Tuning a nanobody against a DUF2200 protein

The target is a DUF2200 domain-containing protein from Candidatus Cryptobacteroides sp. The site is a patch of helices and adjoining loops, where acidic side chains lie beside hydrophobic ones.

Target sequence: MAVNIFEMAFAKVYPCLIAKAERKGRTRDEVLLVTSWMTGYSPEQLEEMLLSDATYGQFLSGAPAMNPARLDVRGKVCGVQVETIEDPMMRDLRTLDKLVDELAKGWTIEKITGKRI

Starting nanobody, 121 residues: EVQLVESGGGLVQPGGSLRLSCAASGSIPNVLVKAWYRQAPGKGRELVAGINTKGETGYADSVKGRFTISRDNAKNTLYLQMNSLRPEDTAVYYCAFLAQNPVTGRIPTYWGQGTLVTVSS

Here is the predicted structure of the unmutated complex.
Amino acid sequence: MAVNIFEMAFAKVYPCLIAKAERKGRTRDEVLLVTSWMTGYSPEQLEEMLLSDATYGQFLSGAPAMNPARLDVRGKVCGVQVETIEDPMMRDLRTLDKLVDELAKGWTIEKITGKRI
Amino acid sequence: EVQLVESGGGLVQPGGSLRLSCAASGSIPNVLVKAWYRQAPGKGRELVAGINTKGETGYADSVKGRFTISRDNAKNTLYLQMNSLRPEDTAVYYCAFLAQNPVTGRIPTYWGQGTLVTVSS
Repeated sequence: MAVNIFEMAFAKVYPCLIAKAERKGRTRDEVLLVTSWMTGYSPEQLEEMLLSDATYGQFLSGAPAMNPARLDVRGKVCGVQVETIEDPMMRDLRTLDKLVDELAKGWTIEKITGKRI
Repeated sequence: EVQLVESGGGLVQPGGSLRLSCAASGSIPNVLVKAWYRQAPGKGRELVAGINTKGETGYADSVKGRFTISRDNAKNTLYLQMNSLRPEDTAVYYCAFLAQNPVTGRIPTYWGQGTLVTVSS
């Protein structure tokens, strides 16, 4: 059976995103910041969630204030154009992947969280 | 409705020990982690320690080796054992539970009122 990423532990999945950014010289704090911008979780809440039993699906669905500007995030990540994804939860998953990818490619926080096309 | 009530704070000399307690009353469904935070004067609130439903623990670097989080499920109580206390540990300590709200699906933090710990000669 295929593994459902939404049922995987946040504490197992999210460190992989942090590591991706850190391998390119970015910081854990920068990953927390773009995540906070997207979801409305504070960095402190994200750290607490890393100690919890939350699933990745609970993390996404439980976000206190998803930023409407996240829907302006476009481009390819993991072989998929983010803006073409119809399922809202899968789109949010890939949107966060794309933000971390942009950090890893050297984008400034201002460019990542700023006005897009 | 849930209430979190901290106790065990006080004045202690450097190098001393204190044990904080957090009694939880009422029901919080879907608790994901129980944690201690602290807030020093003029600073933001910081995560100190957490324990999840499986008993796995995590600590801030500044307290590793000195503080121990534990729980007593029968008494519905969370503890923080604080050893080798330093003046920089002076803060209001808060008990906090991260839990999924069953109605909205959001994951708020439920906070206690805080207990003051002062480490001074």

Each design mutates the best sequence so far, called the parent. Residues are numbered sequentially along each chain, not by an antibody scheme, and CDR1, CDR2 and CDR3 are the nanobody's variable loops. All structures and binding effects here are computed rather than measured, so they may be mistaken.

Does T53S+K54P lose or gain affinity relative to the starting nanobody?

Result: It loses predicted affinity. In the parent's CDR2, T53 hydrogen-bonds to target D53 through both backbone and side chain, whereas the new serine only grazes it. Proline settles against target D53, but binder N52 leaves that residue to bond with the backbone of target L51. The rigid proline may reshape the loop, though the two mutations' effects cannot be separated.

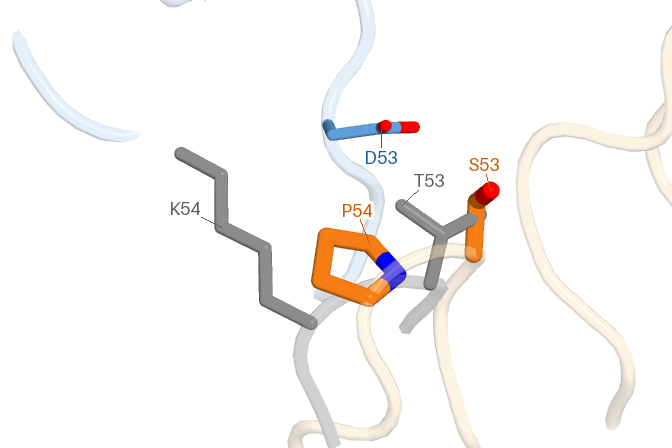
T53S+K54P beside target D53, with old side chains in gray, new ones in orange and the target in blue. The close-ups each come from a single predicted structure, whose polar contacts are dashed; the text follows the consensus of the predictions, so the two can differ.

Does binding rise after N52D?

Result: No, predicted binding falls sharply. Binder N52 rests against target S52 and D53 and hydrogen-bonds to the latter, while the variant has no reliable bound structure. Aspartate cannot donate a side-chain hydrogen bond, and its negative charge probably repels target D53.

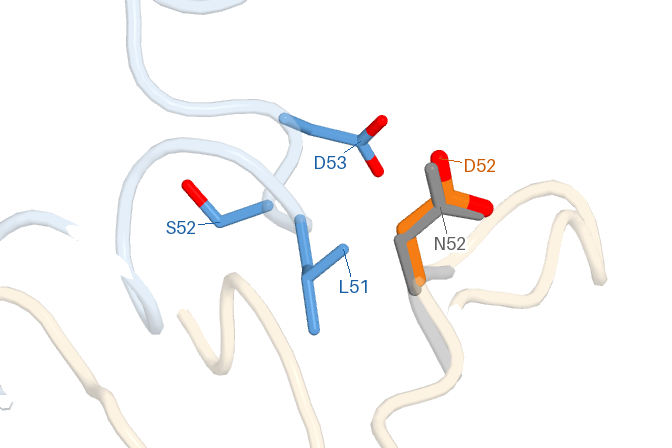
N52D with target L51, S52 and D53.

What is the binding consequence of N52D+G58N?

Result: Much weaker predicted binding. Binder G58, also in CDR2, only brushes target L51. Putting asparagine there fails to rescue N52D, and the complex again cannot be modelled with confidence.

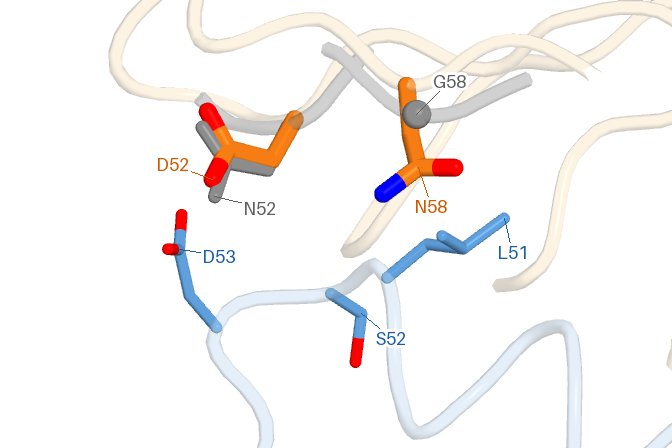
N52D+G58N with target L51, S52 and D53.

Would T53S+E56D disrupt binding?

Result: Yes, binding is predicted to weaken. Serine keeps the hydrogen bonds to target D53 this time, but lacks threonine's methyl group and loses the packing. Shortening binder E56 withdraws a negative charge from target D53, and binder T109 gains a hydrogen bond to target E48. These apparent benefits may be outweighed by looser packing, since binder V33 also parts from target E48, and binder I107 from target M49.

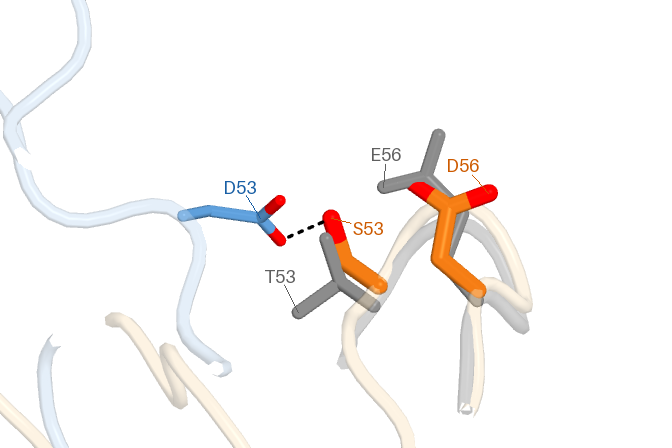
T53S+E56D beside target D53.

If only improvements are worth keeping, does L32T+A96G qualify?

Result: It doesn't; predicted binding drops steeply. In CDR1, L32 lies against target A54 and shares a backbone hydrogen bond with target D53. In CDR3, A96 hardly reaches target E48. The variant's placement is uncertain, and neither mutation can be singled out.

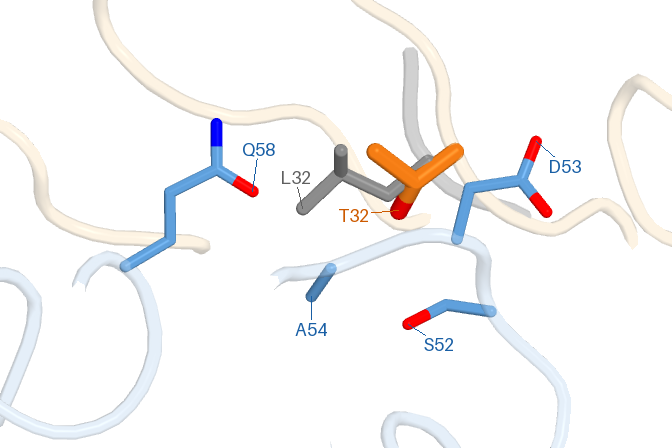
L32T with target S52, D53, A54 and Q58.

Should G105R be considered a gain-of-binding variant?

Result: No, it is predicted to lose binding. Glycine and arginine at this CDR3 position both just skim target S61 and G62, so the contacts do not explain the loss.

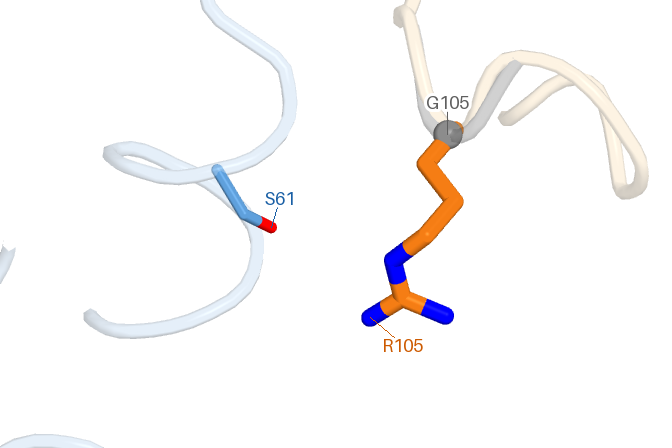
G105R near target S61.

Does L32F lose or gain affinity relative to the parent?

Result: It loses computed affinity. Phenylalanine keeps contact with target A54 and reaches target Q58, but the backbone hydrogen bond to target D53 disappears. Accommodating the ring plausibly pushes the backbones out of alignment.

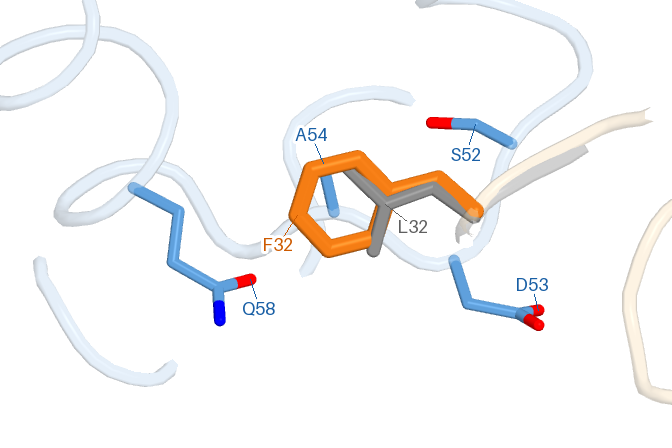
L32F with target S52, D53, A54 and Q58.

Does binding rise after V33Y+N52A?

Result: No, modelled binding falls a long way, and no dependable complex emerges. In CDR1, V33 fits against target E48, L51 and S52, where tyrosine may be too bulky. Alanine also removes the amide that binder N52 offers target D53. Either change could be responsible.

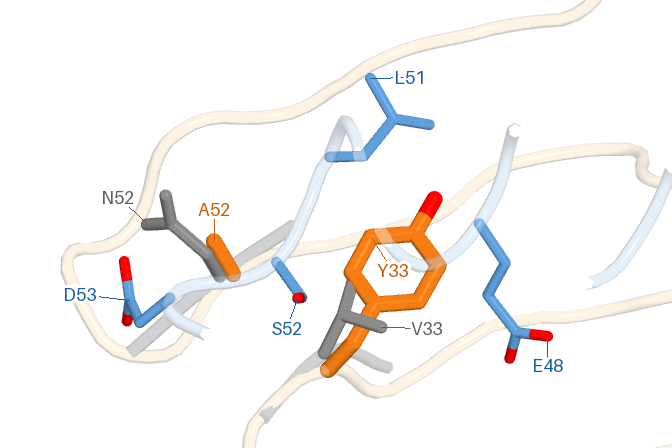
V33Y+N52A with target E48, L51, S52 and D53.

What does G58P+L98I do to binding?

Result: It greatly reduces predicted binding, leaving the bound arrangement unresolved. In CDR3, L98 presses against target E48 and M49. Isoleucine branches closer to the backbone and may fit poorly there, while proline could strain CDR2 near target L51.

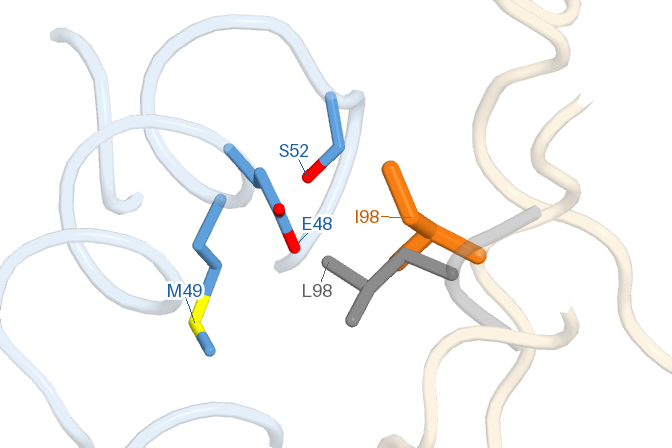
L98I with target E48, M49 and S52.

Would F97D+L98I disrupt binding?

Result: Yes, the predicted disruption is severe, with no trustworthy bound model. Binder F97 scarcely meets target E48, but aspartate there trades an aromatic ring for a charge near an acidic surface. Both designs containing L98I fare badly, which casts suspicion on it without isolating it.

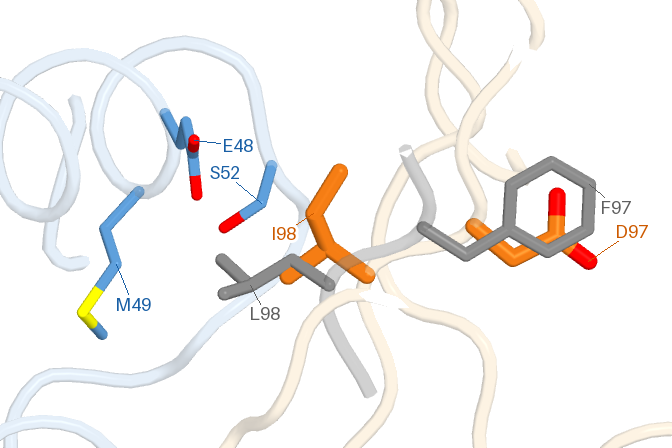
F97D+L98I with target E48, M49 and S52.

Does K54F qualify as an improvement?

Result: It doesn't; expected binding goes down, and the variant's position on the target is uncertain. Binder K54 makes little direct contact with target D53, but its positive charge may help at a distance. That would fit the earlier loss with the design containing K54P.

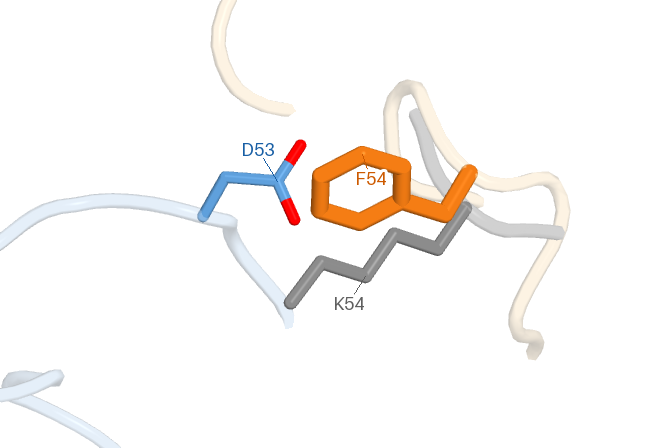
K54F beside target D53.

Should L32Y+G58N count as a gain in binding?

Result: No, it brings a large predicted loss. Tyrosine may disturb the backbone bond to target D53, as phenylalanine appears to, and asparagine adds bulk near target L51. Without a credible complex, both ideas remain guesses.

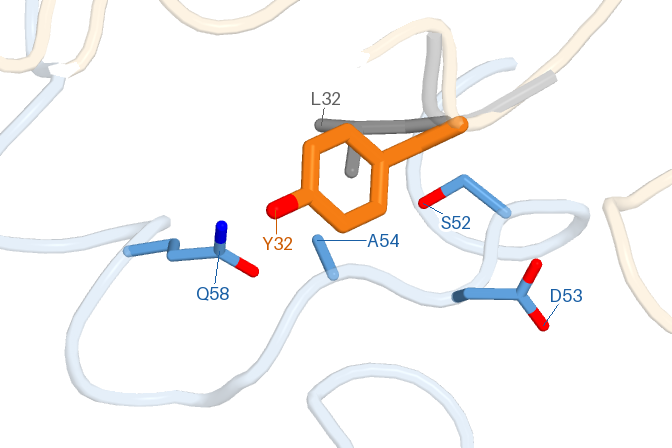
L32Y laid onto the parent's pose, with target S52, D53, A54 and Q58.

Does G105R+T109N lose or gain affinity?

Result: It gains predicted affinity and becomes the parent. In CDR3, T109 only brushes target Q45 and E48, whereas asparagine's longer-reaching amide hydrogen-bonds to that glutamate. Binder R106 also gains a bond to the backbone of target P64, while binder R105 stays peripheral. Since G105R alone is unfavorable, T109N appears to make the difference, at least alongside the arginine.

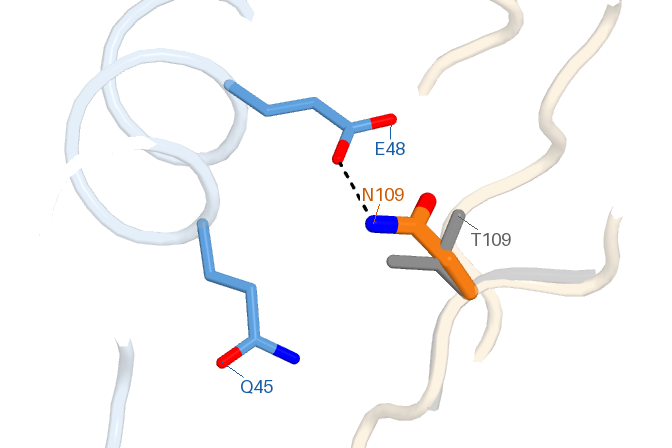
T109N with target Q45 and E48.

Does binding rise after V33G+A99T?

Result: Yes, predicted binding rises, and both mutations join the parent. Glycine gives up valine's packing with target E48, L51 and S52, keeping only a light touch on the serine. Binder A35 regains a contact with target E48 seen in the starting design, perhaps because CDR1 can settle differently. Binder position 99 has no lasting target contact before or after, so any effect there is probably indirect. The credit belongs to the pair.

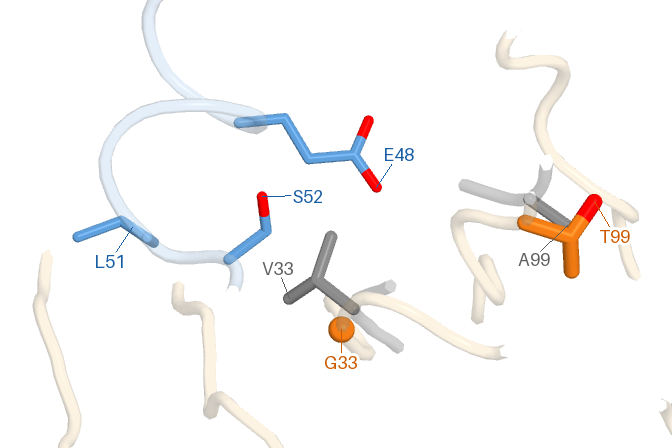
V33G+A99T with target E48, L51 and S52.

What is the binding consequence of G58F?

Result: Strongly reduced predicted binding, with no convincing complex. Binder G58 sits at the edge of target L51, and its faint contact need not mean there is room for a ring. Designs with asparagine or proline here also do badly, albeit with other mutations, which suggests tight space or a backbone shape that favors glycine.

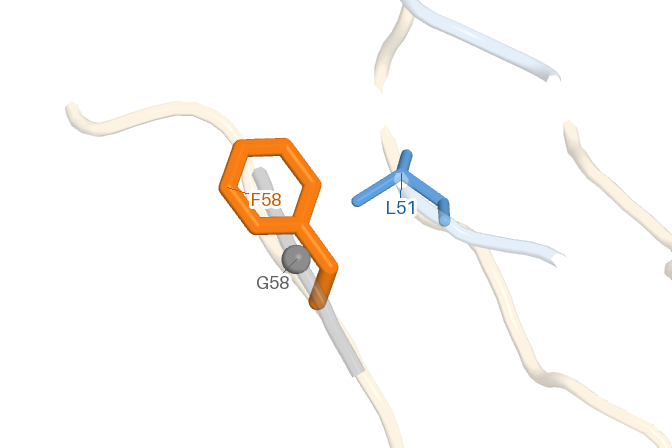
G58F beside target L51.

Would L32M+R106W disrupt binding?

Result: Yes, computed binding suffers greatly. In the parent, L32 bonds to the backbone of target D53 and nestles against target A54 and Q58, while binder R106 leans on target P64 and bonds to its backbone. Methionine changes the shape of one contact, and tryptophan replaces a flexible, positive side chain at the other. The variant cannot be placed well enough to tell which matters more.

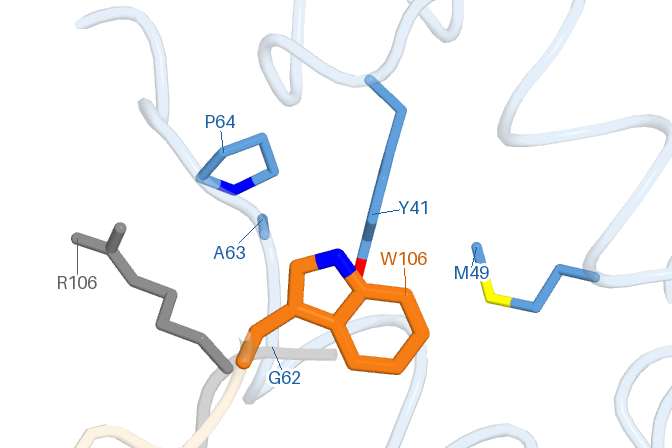
R106W with target Y41, M49, G62, A63 and P64.

If a mutation must improve binding to stay, does P108E qualify?

Result: It qualifies; predicted binding goes up, making this the parent. Neither proline nor glutamate holds a steady target contact. Next door, however, binder I107 gains packing with target Y41 and recovers both its contact with target M49 and its backbone bond to target G62. Binder R106 stops leaning on target P64. Removing proline's constraint plausibly lets CDR3 seat the isoleucine better.

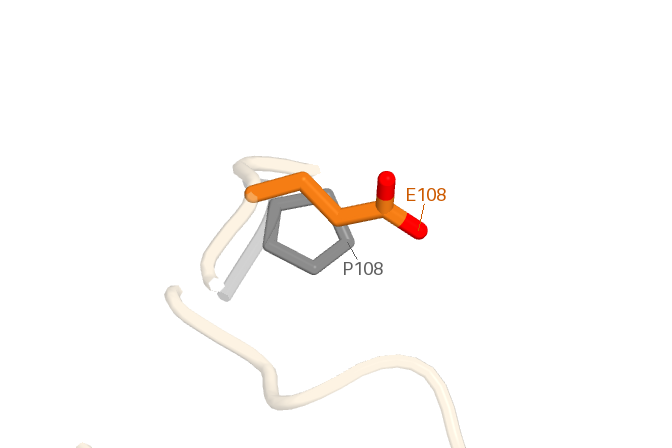
P108E, with no target residue close enough to be drawn.

Should A35G+I107T be considered a gain-of-binding variant?

Result: No, it is predicted to lose a great deal of binding. Glycine drops the contact between binder A35 and target E48. Threonine keeps the backbone bond to target G62 and adds side-chain bonds to target Y41 and G62, but gives up isoleucine's packing against target Y41, M49, Q58 and G62. Elsewhere, binder Q100 bonds to target S61, binder R106 returns to target P64, and binder Y37 loses its bond to the backbone of target E44. The new polar contacts apparently cannot replace the lost packing, though neither mutation is tested alone.

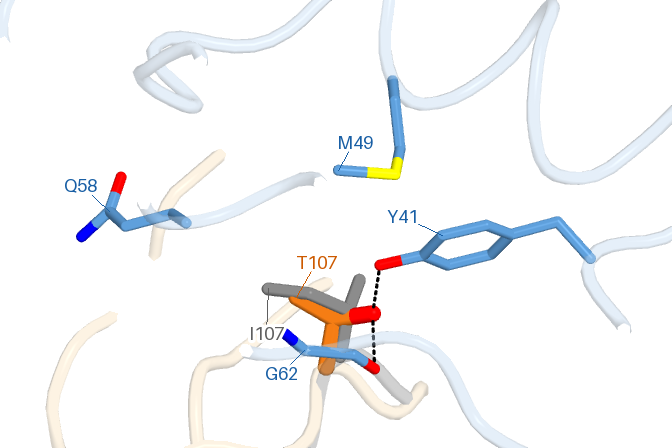
I107T with target Y41, M49, Q58 and G62.

The best design overall carries V33G+A99T+G105R+P108E+T109N. It is predicted to bind far better than the start, and its interface is modelled with confidence.

Final sequence: EVQLVESGGGLVQPGGSLRLSCAASGSIPNVLGKAWYRQAPGKGRELVAGINTKGETGYADSVKGRFTISRDNAKNTLYLQMNSLRPEDTAVYYCAFLTQNPVTRRIENYWGQGTLVTVSS

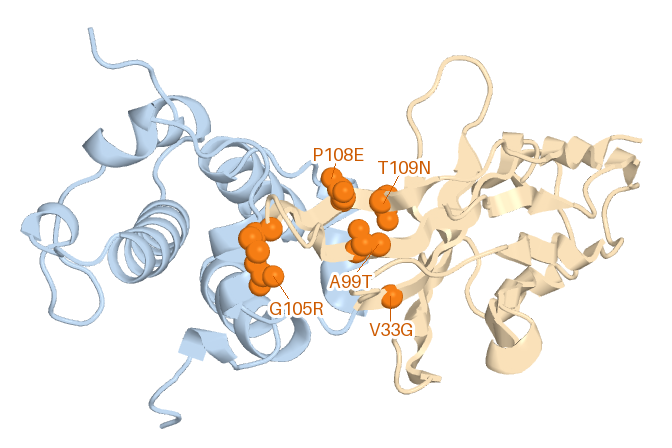
The final complex, with the target in pale blue, the binder in pale orange and side chains that differ from the start as orange spheres.

The predictions favor a binder that surrounds target E48 with neutral hydrogen-bond donors, Y37 and N109, and nonpolar side chains, A35, L47 and L98. At target D53, they favor leucine at binder position 32 with its backbone bond intact, asparagine at 52 and threonine at 53, possibly helped by lysine at 54. The patch around target Y41, M49, Q58 and G62 appears to want a hydrophobic side chain like binder I107, anchored by a backbone bond, with the amide of binder Q100 bonding to target Q58.

The same predictions argue against a negative charge at binder position 52, aromatic rings at 32, 54 or 58, and trading nonpolar packing for extra hydrogen bonds. They also reward some changes that make little contact themselves, such as replacing the proline at binder position 108, apparently because a neighbor then fits the target better.